The binder studied here covers a patch of short helical stretches and loops, mixing polar and nonpolar side chains, on a cytochrome c domain-containing protein from Vibrio.

The target's sequence: MNKITPILILATSLAYASISHATPLDSAKQNYQSLCSSCHGKLGHGDGIAANGLKETPSNIYQELNSWFETEAELIDVVLNGNEEMPAWGSVLDQQQVKEIFAYIEHINQDK

The starting binder, a nanobody: EVQLVESGGGLVQAGGSLRLSCVASGITISDAVLAWYRQPPGNERDWVATIYQGAAAYADSVKGRFTVSRDNAKNTLYLQMNSLEPEDTATYYCWDIQRNIWGQGTLVTVSS

This is the structural model for those sequences.
Amino acid sequence: MNKITPILILATSLAYASISHATPLDSAKQNYQSLCSSCHGKLGHGDGIAANGLKETPSNIYQELNSWFETEAELIDVVLNGNEEMPAWGSVLDQQQVKEIFAYIEHINQDK
Amino acid sequence: EVQLVESGGGLVQAGGSLRLSCVASGITISDAVLAWYRQPPGNERDWVATIYQGAAAYADSVKGRFTVSRDNAKNTLYLQMNSLEPEDTATYYCWDIQRNIWGQGTLVTVSS
């Protein structure tokens, strides 16, 4: 007669939801490339192919993000509300999406 | 090749309306970032409106009077201009921002 030890194993089934790792950087990359890069360039340096057709040179976003006298909030407001020749993007992007675009620009200017 | 061709400009009295068309060829406009710009006589080109997917944005000077739209079946971008003012006198251009392709422009003259 085999003795069965009553081990009460409370098996809480942790359902592993396969969380897609569609990171904010993936969405930010697509938004940057679709909306910004023709003017601001592949790396956010203001040297895009469309820059020569504008009356003022597009800003170097990467340099502004790393400026100690520019705030991120001020830069976000410029993107959402536009500035002269730059279209307002606030109907397409929210503040969080703009922050993610800025993180993408920082990312692509860093070697990995 | 990719081309944008504007039409629908002309002479109109203040308070009147015009609809501009921009017919695209060589691209499908359904997923493009498209804009209207205008160049008043003797001045630099200014942003008017942008459309991307289901969202549109407008310069403050035209908000409430102008409407941008597109007809994907006709591969055509529209600018409906209502309550026209003499200050709206300009050559109007459509622009594919991602591809940096401009149309030739269509002249709108608003007489007082």

Residues are numbered sequentially along each chain, not by an antibody scheme. Every structure and binding effect below is predicted, and none has been measured. Each variant is built on, and compared with, the best design so far, called the incumbent.

## Position 52

What happens with alanine in place of the binder's Tyr52, in CDR2? Predicted binding is stronger, and the swap is kept. The tyrosine rests against target Leu35 and Val92, whereas alanine only grazes them and Trp89. Elsewhere, binder Gln53 gains a hydrogen bond to target Asn31 and binder Glu44 a salt bridge to target Lys55, while binder Gln98 loses a hydrogen bond to target Ser34. Removing the ring may let the nanobody settle more comfortably.

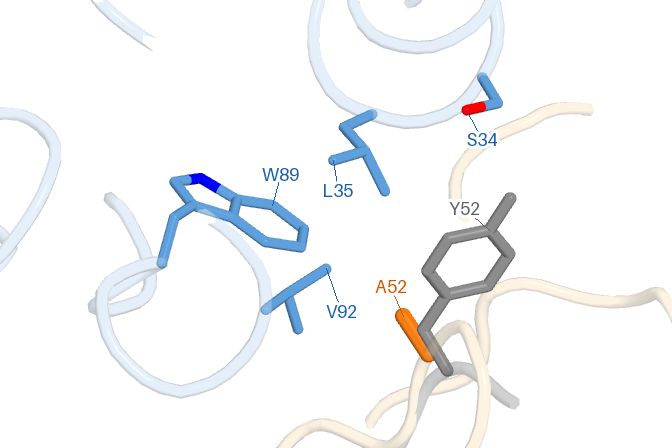
Alanine in place of Tyr52 near target Leu35, Trp89 and Val92, with the old side chain gray, the new one orange and target residues blue. Dashes in these pictures mark polar contacts in a single prediction; only those that persist from model to model count as bonds in the text.

## Position 55

How does glutamine in place of Ala55, also in CDR2, compare? It outperforms the incumbent in silico and carries forward. Alanine touches target Val92, and glutamine lies against Ser91 as well, so its extra reach probably helps.

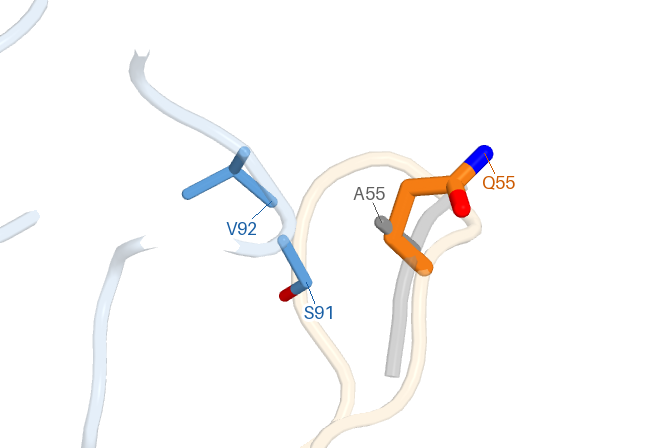
Glutamine in place of Ala55, beside target Ser91 and Val92.

## Positions 52, 55 and 97

What follows from tyrosine in place of Ala52, serine in place of Gln55 and, in CDR3, phenylalanine in place of Ile97? The variant ranks far worse. In the incumbent, Gln55 meets target Ser91 and Val92, and the Ile97 backbone hydrogen-bonds to target Ser38. The variant cannot be placed reliably on the target. Two added rings might crowd the interface, but no single swap can be blamed.

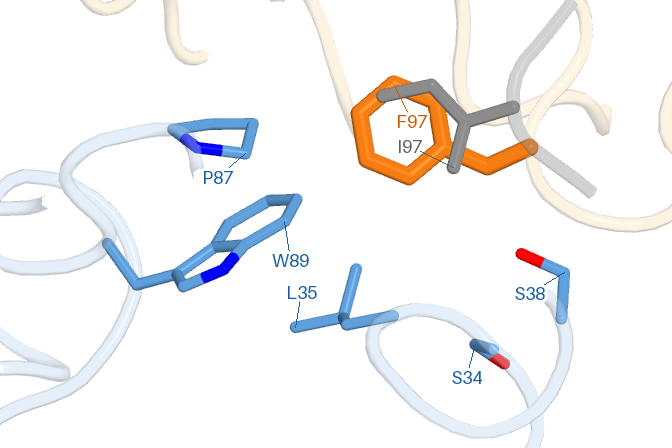
Phenylalanine in place of Ile97, with target Leu35, Ser38, Pro87 and Trp89.

## Position 57

What does histidine in place of Ala57, in CDR2, do? Predicted binding is far weaker. Alanine just brushes target Ala88 and Ser91, and with histidine no dependable binding arrangement emerges. A polar ring may be costly to bury here, though there are no new contacts to confirm this.

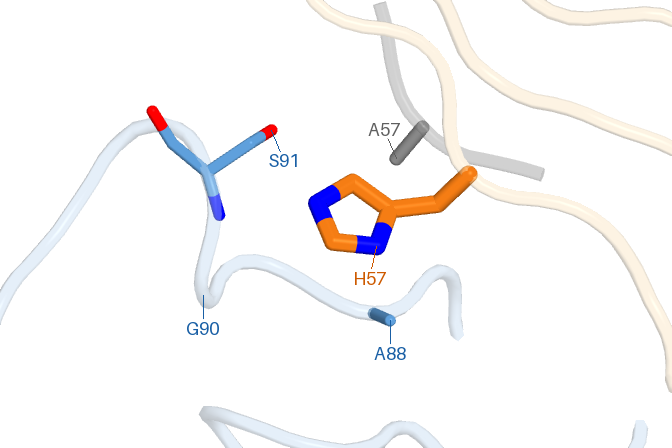
Histidine in place of Ala57, near target Ala88, Gly90 and Ser91.

## Positions 55 and 97

How does the binder fare with asparagine in place of Gln55 and valine in place of Ile97? It underperforms in silico. Each side chain is a carbon shorter. Asparagine keeps target Ser91 but lets go of Val92, while valine preserves the backbone bond to target Ser38. Elsewhere, binder Asp46 gains a salt bridge to target Lys55, but binder Gln98 loses a bond to the target's Ser34 backbone. Lost reach at either position could be responsible.

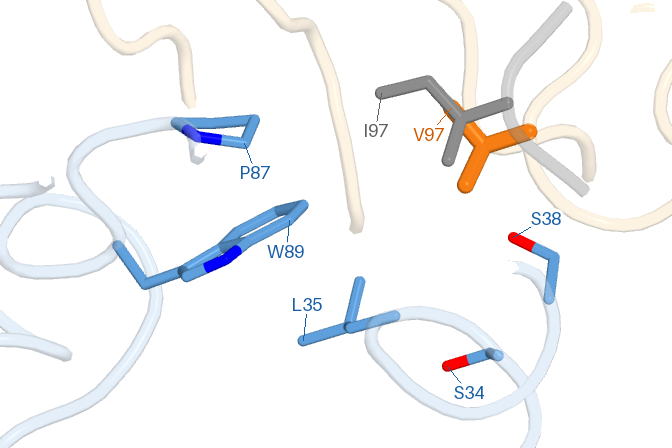
Valine in place of Ile97, with target Leu35, Ser38, Pro87 and Trp89.

## Position 57 again

Where does leucine in place of Ala57 land? It ranks worse. Leucine reaches target Trp89, but binder Val33 and Thr50 both lose their hold on that ring, and binder Gln55 leaves target Ser91. The branched side chain seems to displace its neighbours, so being nonpolar is not enough here.

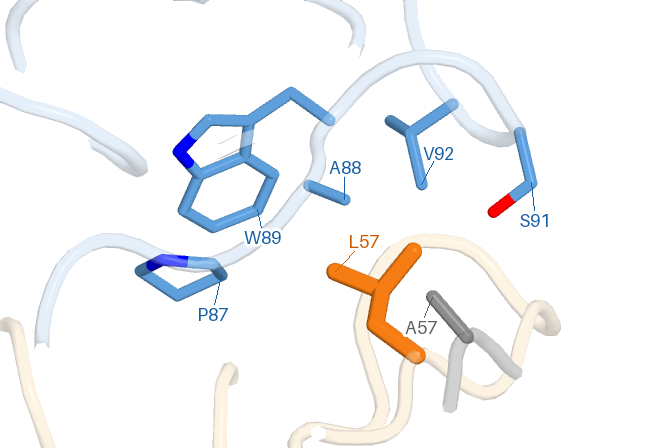
Leucine in place of Ala57, with target Pro87, Ala88, Trp89 and Ser91.

## Positions 50 and 55

What about valine in place of Thr50 and lysine in place of Gln55, both in CDR2? Predicted binding is stronger, and this variant becomes the incumbent. Valine trades threonine's hydroxyl for a methyl and contacts target Pro87 as well as Trp89, a natural match for those largely nonpolar rings. Lysine keeps glutamine's contacts with target Ser91 and Val92. Binder Ala52 also settles against target Val92, while binder Gln98 loses its bond to the target's Ser34 backbone. The credit belongs to the pair.

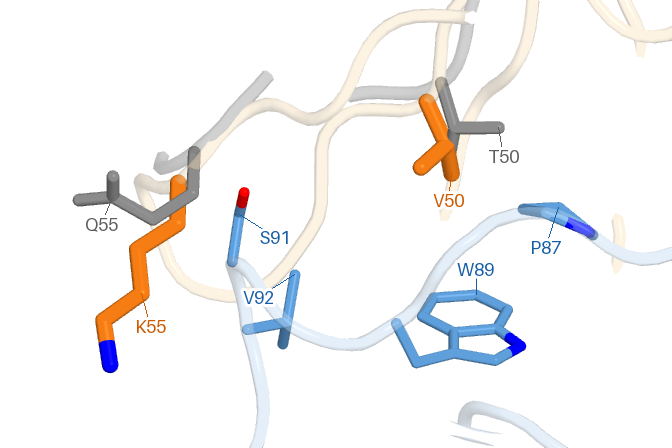
Valine in place of Thr50 and lysine in place of Gln55, with target Pro87, Trp89, Ser91 and Val92.

## Position 100

What is the effect of lysine in place of Asn100, in CDR3? The variant underperforms badly in silico. Asparagine nestles against target Ile49 and Ala50 and hydrogen-bonds to the Ile49 backbone. With lysine, the complex has no trustworthy model. A long, positively charged side chain may fit poorly against this loop.

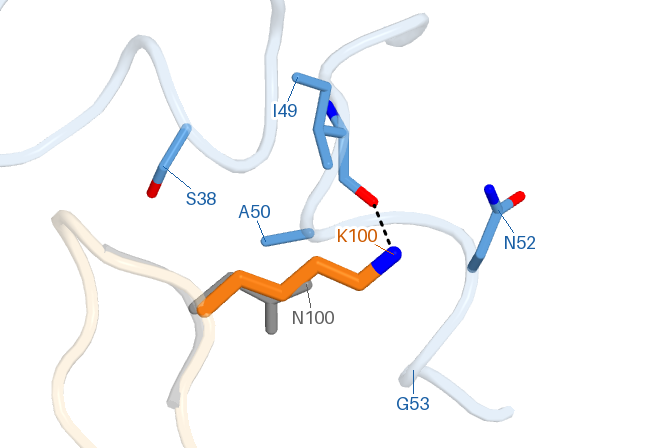
Lysine in place of Asn100, near target Ile49, Ala50 and Gly53.

## Positions 50, 52 and 98

What comes of threonine in place of Val50, tyrosine in place of Ala52 and lysine in place of Gln98? Predicted binding is much weaker. The incumbent's residues touch target Pro87 and Trp89, Val92, and Ser34 respectively, but the variant's position is too uncertain to read contacts from. Two swaps undo earlier changes and the third adds a charge to CDR3, and their effects cannot be separated.

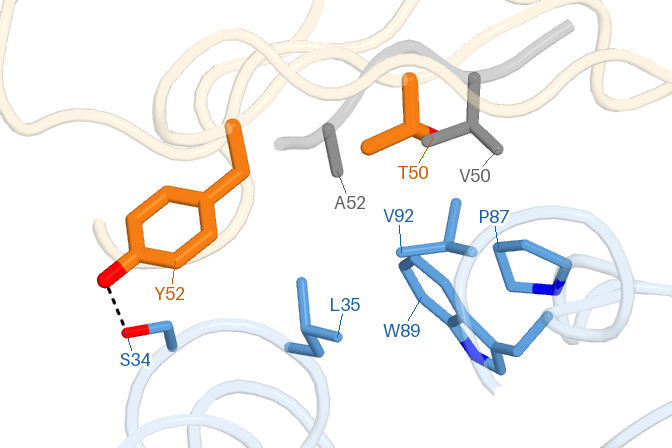
Tyrosine in place of Ala52 and threonine in place of Val50, with target Leu35, Pro87, Trp89 and Val92.

## Position 97

How does arginine in place of Ile97 do? It ranks far worse, with no reliable placement on the target. Isoleucine's bond to target Ser38 uses its backbone, which arginine could also offer. The likelier difficulty is a large charged group near target Leu35 and Trp89.

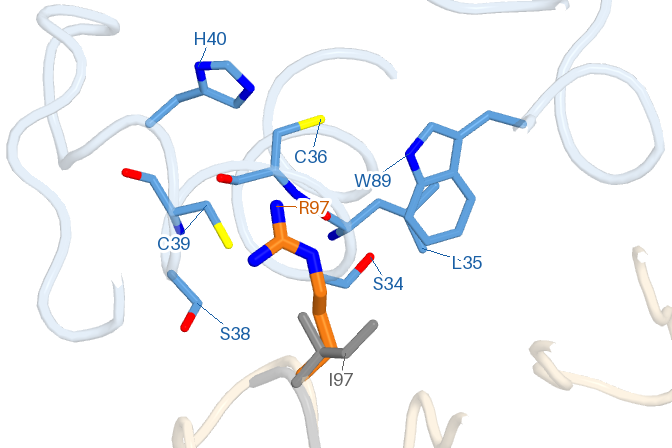
Arginine in place of Ile97, laid onto the earlier design's pose, with target Leu35, Ser38 and Trp89.

## Position 50

What changes with glycine in place of Val50? Predicted binding is weaker. Without a side chain, the position loses touch with target Pro87 and Trp89, and a new backbone hydrogen bond between binder Trp47 and target Glu84 does not make up for it. This lone swap suggests that valine's nonpolar bulk matters.

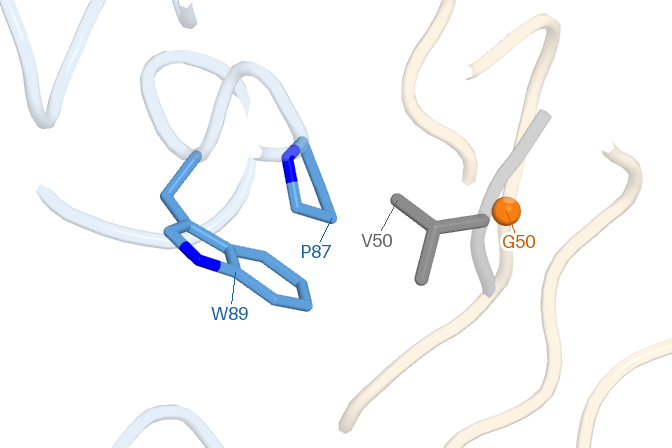
Glycine in place of Val50, beside target Pro87 and Trp89.

## Positions 56, 57 and 100

What results from histidine in place of Ala56, aspartate in place of Ala57 and isoleucine in place of Asn100? The variant ranks far worse. Both alanines only skim target Ser91, whereas the histidine's backbone and the aspartate hydrogen-bond to it. Isoleucine keeps target Ile49 and Ala50 and adds Ser38, but gives up the bond to the Ile49 backbone. These contacts do not explain so large a drop, though partly burying aspartate's charge is one possible cost.

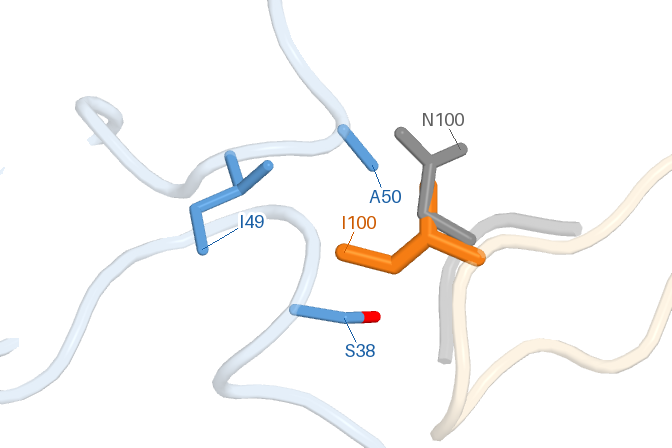
Isoleucine in place of Asn100, with target Ser38, Ile49 and Ala50.

## Position 100 again

What does aspartate in place of Asn100 bring? It ranks about the same, and the incumbent stays. Aspartate still lies against target Ile49 and Ala50 but cannot donate a hydrogen bond to the Ile49 backbone. Since the two side chains are nearly the same shape, a compact fit may matter more than that bond.

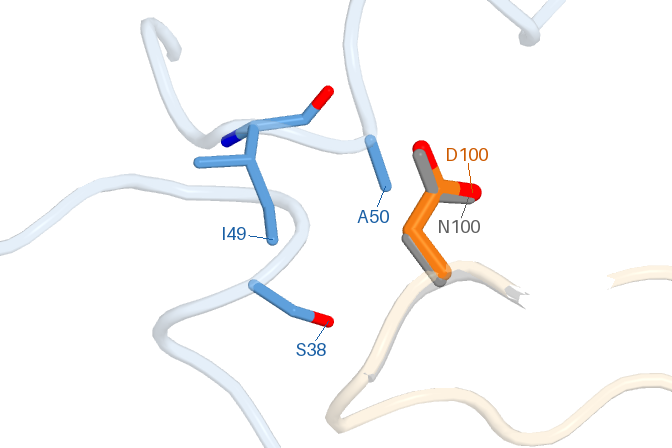
Aspartate in place of Asn100, with target Ser38, Ile49 and Ala50.

## Positions 31, 52 and 55

How do asparagine in place of Asp31, tyrosine in place of Ala52 and alanine in place of Lys55 work together? Predicted binding is far weaker. Binder position 31, in CDR1, makes no lasting contact either way. Tyrosine meets target Leu35 instead of Val92, and alanine keeps Val92 but loses Ser91. Binder Gln53 also loses its bond to target Asn31, and binder Arg45 its salt bridge to target Glu85. The Gln53 bond appeared when the tyrosine was first removed, which casts suspicion on the ring without isolating it.

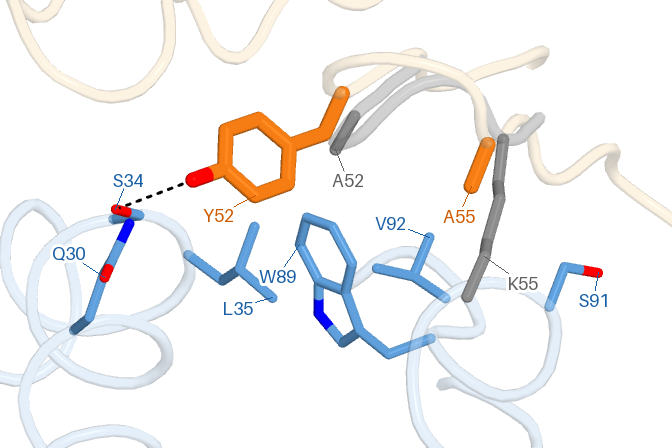
Tyrosine in place of Ala52 and alanine in place of Lys55, with target Leu35, Ser91 and Val92.

## Positions 31, 57 and 97

What happens with asparagine in place of Asp31, phenylalanine in place of Ala57 and methionine in place of Ile97? The variant outperforms the incumbent in silico and replaces it. Position 31 again has no steady contact. Where alanine only grazed the target, phenylalanine spreads across Pro87, Ala88, Trp89, Ser91 and Val92. Methionine keeps the backbone bond to target Ser38 and reaches Pro87 and Trp89. Binder Gln98 regains its bond to the target's Ser34 backbone, while binder Ala52 and Gln53 leave target Val92.

A flat nonpolar ring may suit this patch in a way that polar histidine and branched leucine do not, and flexible methionine may complement it. Neither swap is tested alone, so the gain belongs to the set.

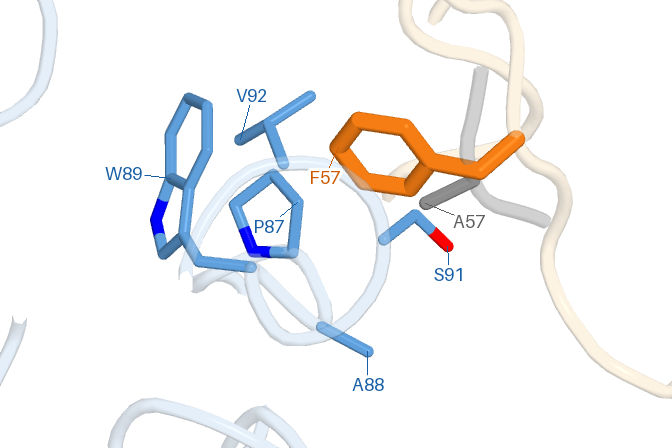
Phenylalanine in place of Ala57, with target Pro87, Ala88, Trp89, Ser91 and Val92.

## Positions 33, 53 and 98

What about threonine in place of Val33, alanine in place of Gln53 and asparagine in place of Gln98? The variant ranks far worse and has no convincing bound structure. In the incumbent, Val33 leans on target Trp89, Gln53 bonds to target Asn31, and Gln98 bonds to the target's Ser34 backbone. The swaps respectively add polarity, remove an amide and shorten a side chain, and any of them could be the cause.

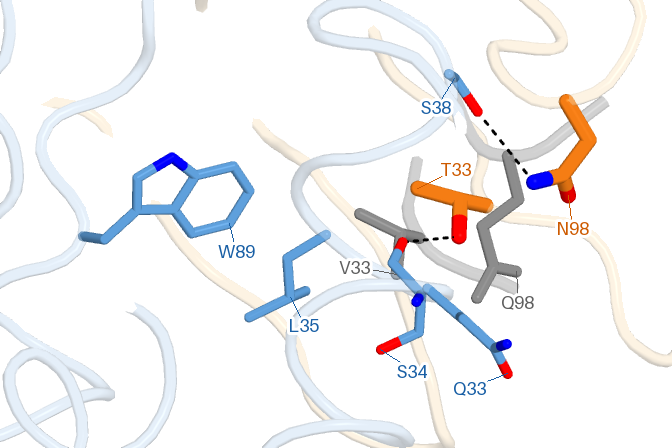
Asparagine in place of Gln98 and threonine in place of Val33, with target Ser34, Leu35 and Trp89.

## What the target favors

The best design overall ranks far better than the start and has a confidently predicted interface. It carries Asn31, Val50, Ala52, Lys55, Phe57 and Met97.

Its sequence: EVQLVESGGGLVQAGGSLRLSCVASGITISNAVLAWYRQPPGNERDWVAVIAQGKAFYADSVKGRFTVSRDNAKNTLYLQMNSLEPEDTATYYCWDMQRNIWGQGTLVTVSS

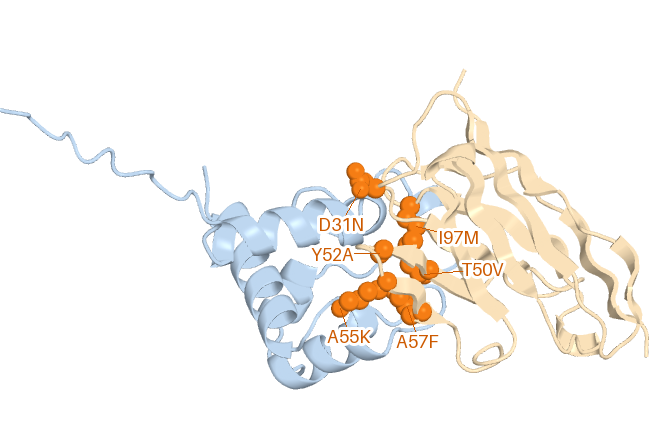
The whole final complex, with the target pale blue, the binder pale orange and side chains that differ from the start as orange spheres.

The predictions favor nonpolar cover over the target's Pro87, Ala88 and Trp89, supplied by binder Val33, Trp47, Val50, Phe57 and Met97. They also favor a small residue at binder position 52, a long one at 55 beside target Val92, and compact asparagine or aspartate at 100 against target Ile49 and Ala50.

Polar contacts surround this core. Binder Gln53 bonds to target Asn31, Gln98 to the target's Ser34 backbone, and the Met97 backbone to target Ser38. The framework contributes too, with binder Glu44 pairing with target Lys55, and binder Tyr37 and Arg45 bonding to the backbone of target Glu85 and Gly53.

The predictions disfavor tyrosine at binder position 52, glycine at 50, histidine or leucine at 57, arginine at 97 and lysine at 100. They reward new contacts only some of the time, so judge each side chain also by what it displaces.